The target was a polymer-forming cytoskeletal protein.

Target sequence: MNTIIINGQRFNTSGNNISVTNNQVIVDGKVVQGNLSGIVEVKFEGDLASLKCNGSATVNGNVFGSVNAGGSVDCGDVGKNIDAGGSVTCGFVGGNIDAGGSVRYKK

Starting nanobody, numbered sequentially along the chain: EVQLVESGGGLVKPGGSLRLSCAASGFTFSIYFMFWFRQAPGKEREFVSAINRSGSMVYADSVKGRFTISRDNAKNSLYLQMNSLRAEDTAVYYCVTFQNEGGKNGEYWGQGTLVTVSS

All structures and effects on binding described here are computed predictions, and none has been tested by experiment.

## Variant 1: F33M and N105Y

The predicted effect of F33M with N105Y was a decrease in binding relative to the starting design, which remained the reference, or best design so far. In the binder's CDR1, Phe33 had rested against target Phe64, Asp77, Val78 and Gly79, while Asn105 in CDR3 only grazed target Asn96. The variant could not be placed reliably on the target. Trading a rigid ring for flexible methionine may have loosened the fit, but either mutation could have been responsible.

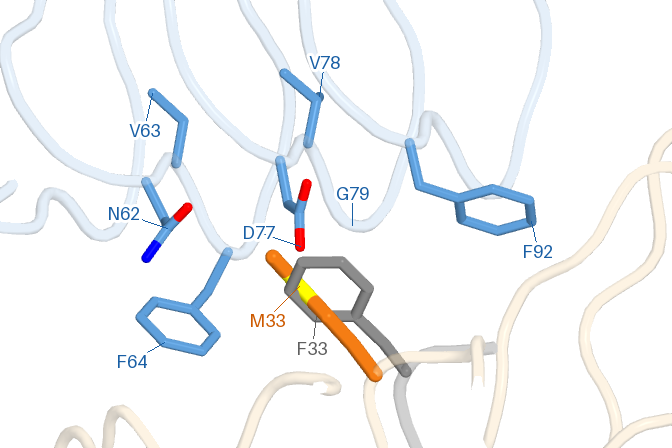
F33M near target Phe64, Asp77 and Gly79, with the old side chain gray, the new one orange and target residues blue. In every panel, a dashed line is a polar contact in that particular model; the text follows the consensus of the predictions, so the two can differ.

## Variant 2: S56R and V58T

Judged against the reference, the modeled hold with S56R and V58T was neither firmer nor looser. In CDR2, Ser56 had skimmed target Asp47, Asn62 and Phe64, whereas arginine formed a salt bridge with Asp47. Threonine, similar in shape to valine, preserved the contact with target Phe64. The salt bridge may only have repaid the cost of stripping water from its charges. Neither mutation was kept.

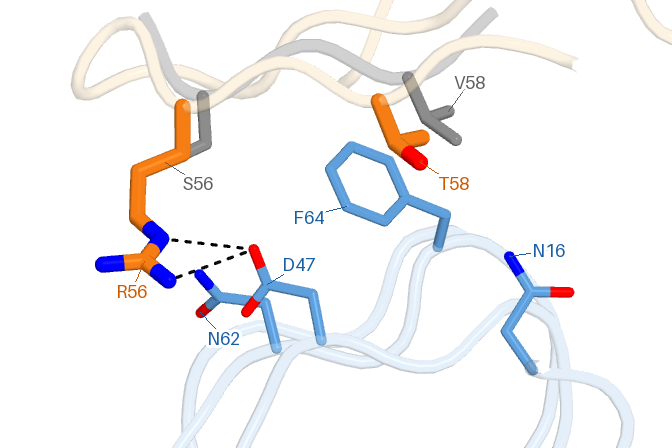
S56R and V58T beside target Asp47, Asn62 and Phe64.

## Variant 3: R53L and K104E

The R53L and K104E changes were predicted to hurt binding severely. Arg53 in CDR2 had formed a salt bridge with target Asp77 and lain against target Phe92, while Lys104 in CDR3 had no lasting partner. No dependable binding mode emerged. Leucine cannot pair with a carboxylate, making R53L the likelier cause, though the charge reversal at binder position 104 may have contributed.

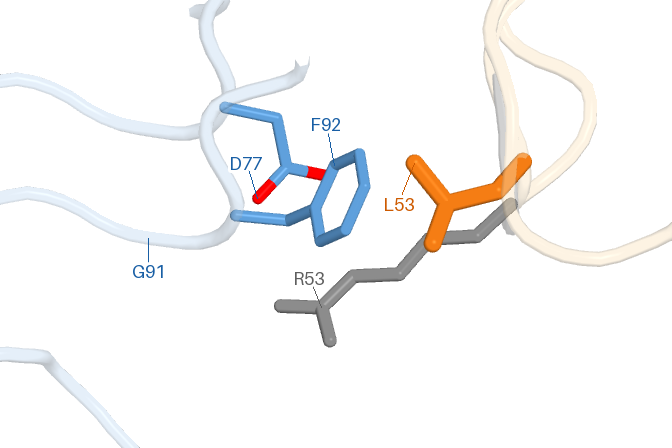
R53L beside target Asp77 and Phe92.

## Variant 4: F33I and V58W

For F33I with V58W, the computed result was a large decrease in binding. Binder Phe33 and Val58 had both leaned on target Phe64, and the mutated binder's position was uncertain. A branched side chain and a bulky indole may have fitted poorly around that shared ring.

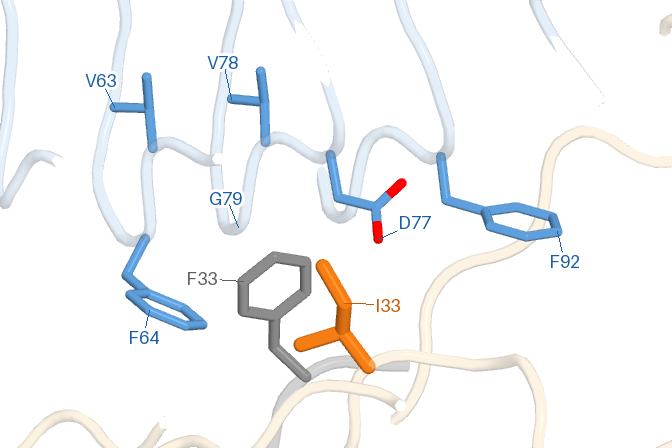
F33I near target Phe64, Asp77 and Gly79.

## Variant 5: F33H and G103Y

With F33H and G103Y, the predicted hold was far looser than that of the reference. Histidine put a polar ring where binder Phe33 had met target Phe64. Tyrosine replaced a flexible CDR3 glycine that had only brushed target Asn96. Either could have disturbed the fit, and there was no trustworthy complex to distinguish them.

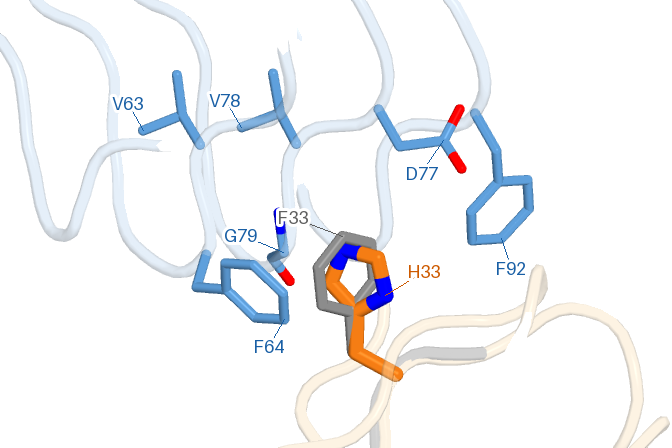
F33H laid onto the reference pose, near target Phe64, Asp77 and Gly79.

## Variant 6: A50V and N52R

Together, A50V and N52R were expected to hurt binding badly. In CDR2, Ala50 had sat against target Phe64, and Asn52 had hydrogen-bonded to target Asp77. Although arginine could in principle pair with that aspartate, the variant found no convincing orientation. The larger side chains may have lacked room.

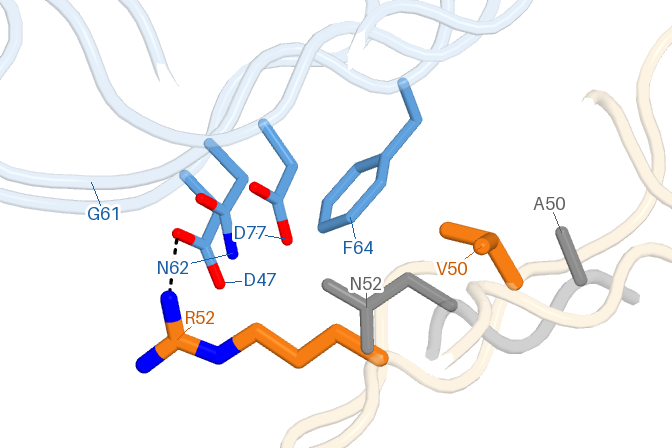
A50V and N52R near target Asn62, Phe64 and Asp77.

## Variant 7: R53H

R53H alone gave a large decrease in predicted binding. Binder Arg53 had engaged target Asp77 and Phe92, and with histidine the complex was poorly defined. Histidine is shorter and mostly uncharged, so this single mutation suggested that the site depended on arginine's reach and charge.

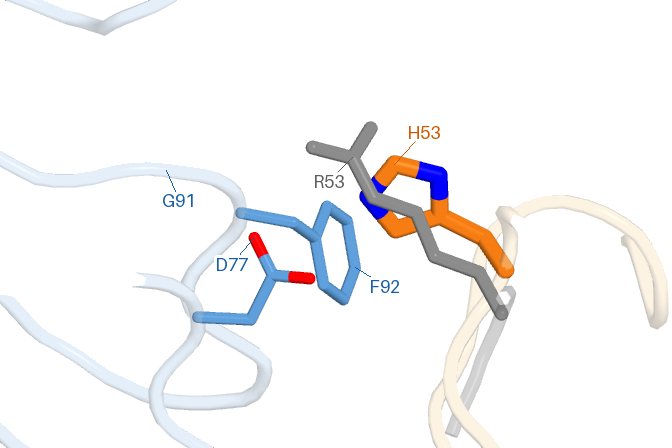
R53H beside target Asp77 and Phe92.

## Variant 8: F33V and E107Y

Compared with the reference, F33V with E107Y had a firmer modeled hold. Binder Val33 retained only target Gly79 from the broad phenylalanine footprint. In CDR3, Glu107 had lacked a steady partner, whereas tyrosine lay along target Lys80 and hydrogen-bonded to it. Tyrosine suits lysine because its ring can cover the hydrocarbon stem while its hydroxyl makes a polar contact.

Elsewhere, binder Asn52 gained contact with target Phe64 and binder Asn105 with target Asn96, although binder Asp61 approached the like charge of target Asp28. The tyrosine offered a plausible explanation, but the two mutations were not separated. Both entered the new reference.

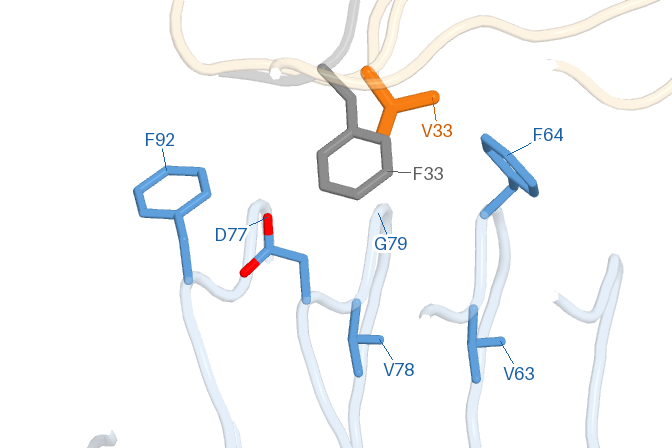
F33V near target Phe64, Val78 and Gly79.

## Variant 9: S56D

The S56D change was predicted to hurt binding greatly. In the current reference, binder Ser56 had hydrogen-bonded to target Asp47, and with aspartate no reliable arrangement appeared. Repulsion between carboxylates was the likely reason, consistent with the earlier tolerance of arginine here.

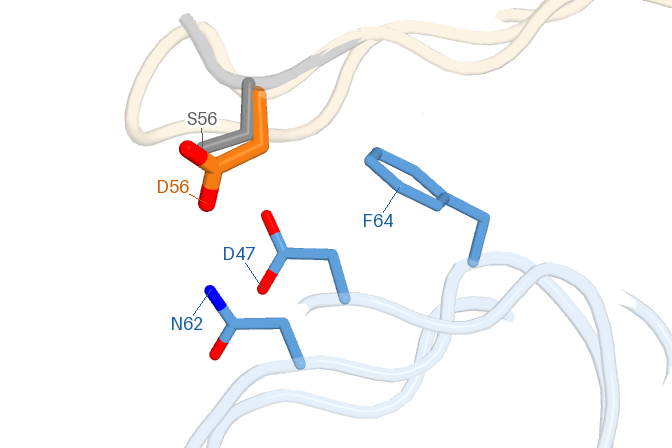
S56D laid onto the reference pose, beside target Asp47, Asn62 and Phe64.

## Variant 10: M57V and Y107N

The computed effect of M57V with Y107N was a decrease in binding. At CDR2 position 57, methionine and valine alike only grazed target Phe64. Binder Asn107 kept a hydrogen bond to target Lys80 but lost the packing that tyrosine had supplied. This hinted that the ring mattered, although an effect of M57V could not be excluded.

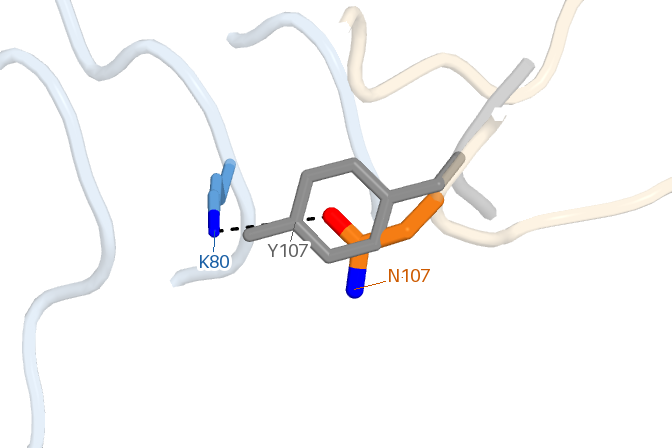
Y107N beside target Lys80.

## Variant 11: N105Y and Y107V

Against the reference, N105Y with Y107V gave a far looser predicted hold. Binder Asn105 had hydrogen-bonded to target Asn81 and rested on target Asn96, while binder Tyr107 had held target Lys80. The variant's placement was unresolved. Added bulk at one position and the loss of ring and hydroxyl at the other may both have unsettled CDR3.

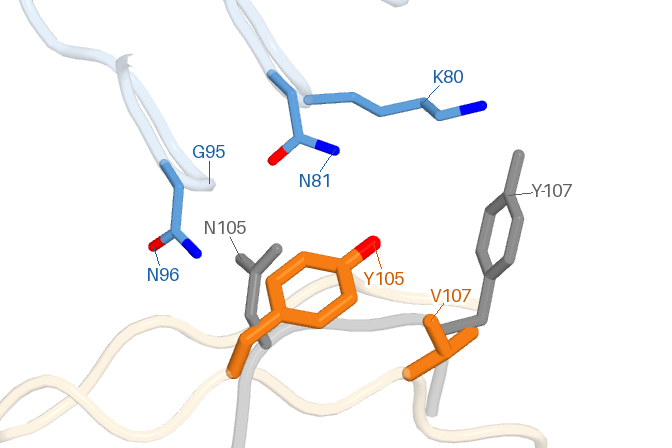
N105Y and Y107V laid onto the reference pose, near target Lys80, Asn81 and Asn96.

## Variant 12: N105D

On its own, N105D sharply hurt modeled binding. The binder's asparagine had met target Asn81 and Asn96, and its replacement left no credible complex. Aspartate has nearly the same shape, so its negative charge or its inability to donate a side-chain hydrogen bond was the probable cause.

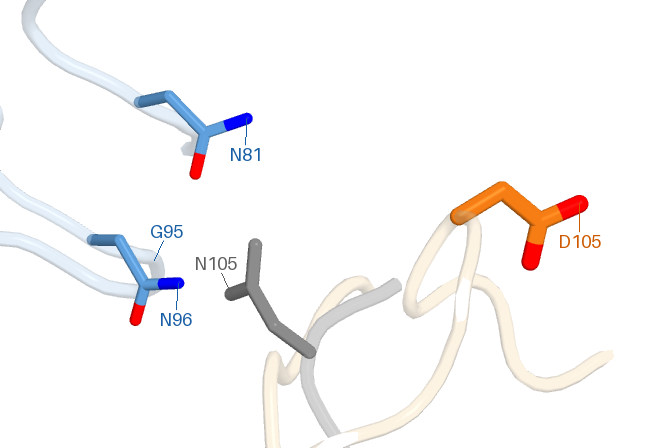
N105D laid onto the reference pose, near target Asn81, Gly95 and Asn96.

## Variant 13: V33K and R53K

For V33K with R53K, the prediction was a large decrease in binding. Binder Val33 had fitted against target Gly79, and binder Arg53 against target Asp77 and Phe92. The new contacts could not be assigned. Lys33 may have pushed a charge into a close-packed spot, while Lys53 kept arginine's charge but lacked its flat guanidinium group.

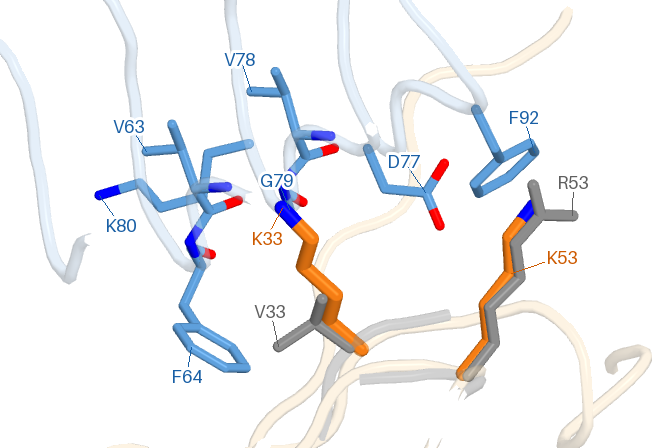
V33K and R53K laid onto the reference pose, near target Asp77, Gly79 and Phe92.

## Variant 14: I51V

The I51V variant's expected hold was about as firm as that of the reference. Both side chains at this CDR2 position made only glancing contact with target Phe64, so removing one carbon probably changed little at the interface. The reference kept isoleucine.

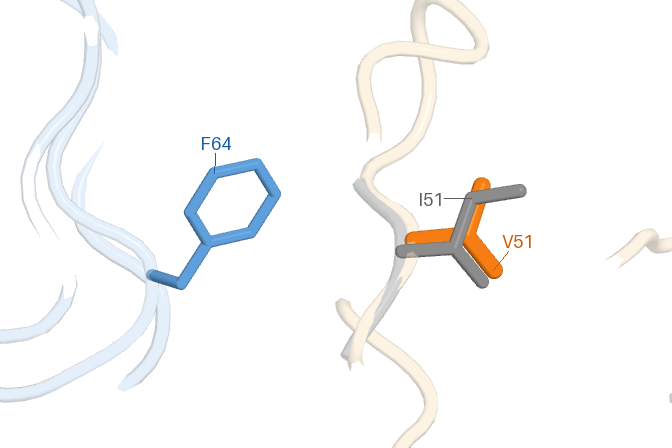
I51V near target Phe64.

## Variant 15: I31L and F98Y

The I31L and F98Y pair was about neutral for predicted binding. In CDR1, leucine covered target Phe92 as isoleucine had. In CDR3, tyrosine preserved phenylalanine's contacts with target Lys80, Asn81 and Gly95 and added a hydrogen bond to Asn81. That bond may simply have replaced one to water. Neither mutation was carried forward.

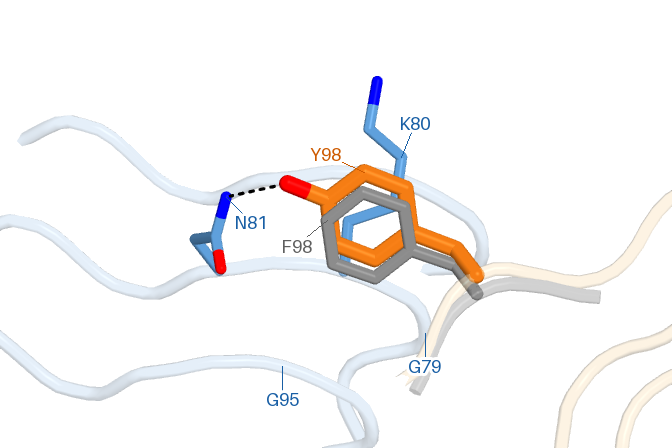
F98Y beside target Lys80, Asn81 and Gly95.

## Variant 16: V58L

The computed effect of V58L was an increase in binding. Binder Val58 had touched target Asn16 and Phe64, and leucine kept these contacts while extending to target Ala49. The longer hydrophobic side chain appeared to fill this patch more completely. This variant became the reference.

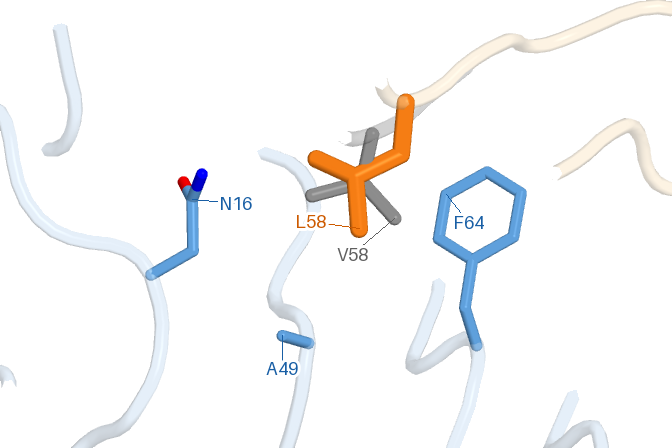
V58L among target Asn16, Ala49 and Phe64.

## Variant 17: F35Y and Q99L

Judged against that reference, F35Y with Q99L had a firmer predicted hold. Phe35 in CDR1 had scarcely reached target Phe64, whereas tyrosine hydrogen-bonded to its backbone. At CDR3 position 99, glutamine and leucine both only skirted target Gly94.

Meanwhile, binder Asn100 lost its hydrogen bond to the backbone of target Gly95, and binder Asn105 lost its bond to target Asn81 and its packing against target Asn96. The new hydroxyl was the most visible explanation for the net gain, though its effect was not isolated. Both mutations were kept.

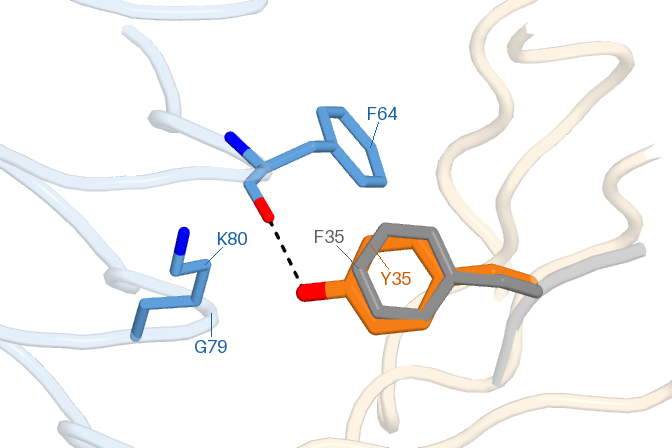
F35Y near target Phe64, Gly79 and Lys80.

## Variant 18: N52I and L58V

The N52I and L58V changes were modeled as hurting binding severely. Binder Asn52 had bordered target Phe64, and binder Leu58 had spanned target Asn16, Ala49 and Phe64. No clear docking geometry remained. Returning to valine probably cost some packing, but earlier references had tolerated it, so suspicion also fell on the branched, nonpolar isoleucine.

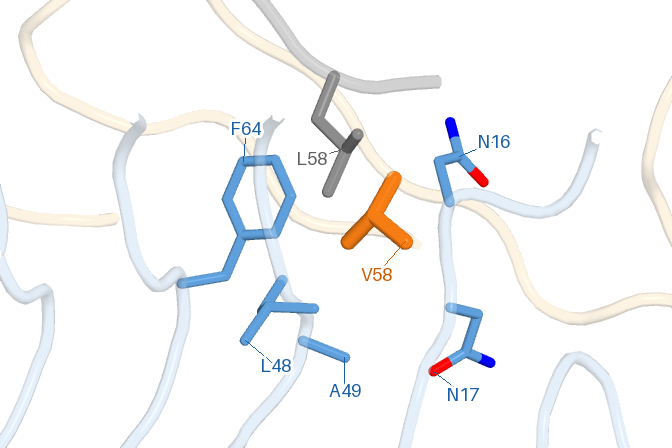
L58V among target Asn16, Ala49 and Phe64.

## Variant 19: R53Y

R53Y produced a large decrease in predicted binding. Binder Arg53 had still joined target Asp77 and Phe92, and the tyrosine variant could not be positioned with any certainty. An aromatic ring might suit that phenylalanine, but it could not replace the salt bridge.

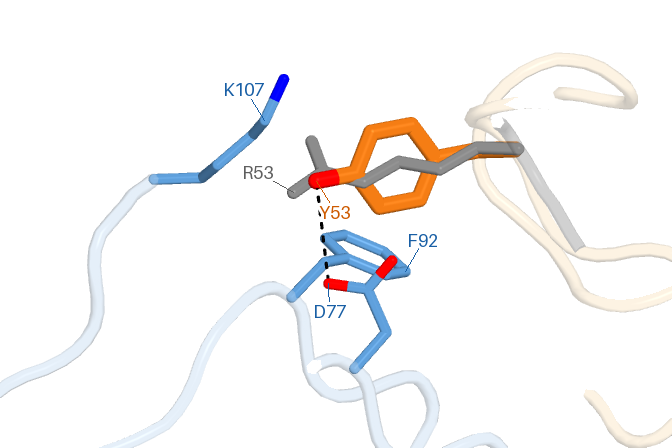
R53Y near target Asp77, Phe92 and Lys107.

## What the predictions favored

The best design was variant 17, carrying F33V, F35Y, V58L, Q99L and E107Y. Its predicted binding was far better than that of the start, and its interface was modeled with confidence.

Final sequence: EVQLVESGGGLVKPGGSLRLSCAASGFTFSIYVMYWFRQAPGKEREFVSAINRSGSMLYADSVKGRFTISRDNAKNSLYLQMNSLRAEDTAVYYCVTFLNEGGKNGYYWGQGTLVTVSS

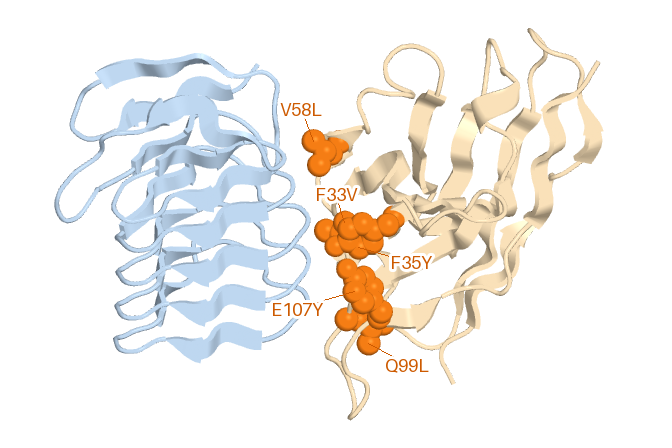
The final complex, with the target pale blue, the binder pale orange and side chains that differ from the start as orange spheres.

The predictions most clearly favored arginine at binder position 53, against target Asp77 and Phe92. Around target Phe64, they favored a binder with compact Val33, Ala50 and Asn52, a leucine at 58 long enough to reach target Ala49, and a tyrosine at 35 bonded to the target backbone. Of the retained mutations, only V58L was assessed alone.

On the other side of the site, the favored binder set aromatic Phe98 and Tyr107 against target Lys80, and Ile31 and Tyr32 against target Phe92. Its Asn100 paired backbone to backbone with target Gly94 and hydrogen-bonded to target Asn96.

The predictions argued against replacing binder Arg53 or placing aspartate at binder positions 56 or 105. Less certainly, because the mutations came in pairs, they disfavored methionine, isoleucine, histidine or lysine at binder position 33, extra bulk at 50 and 52, tryptophan at 58, and loss of the ring at 107.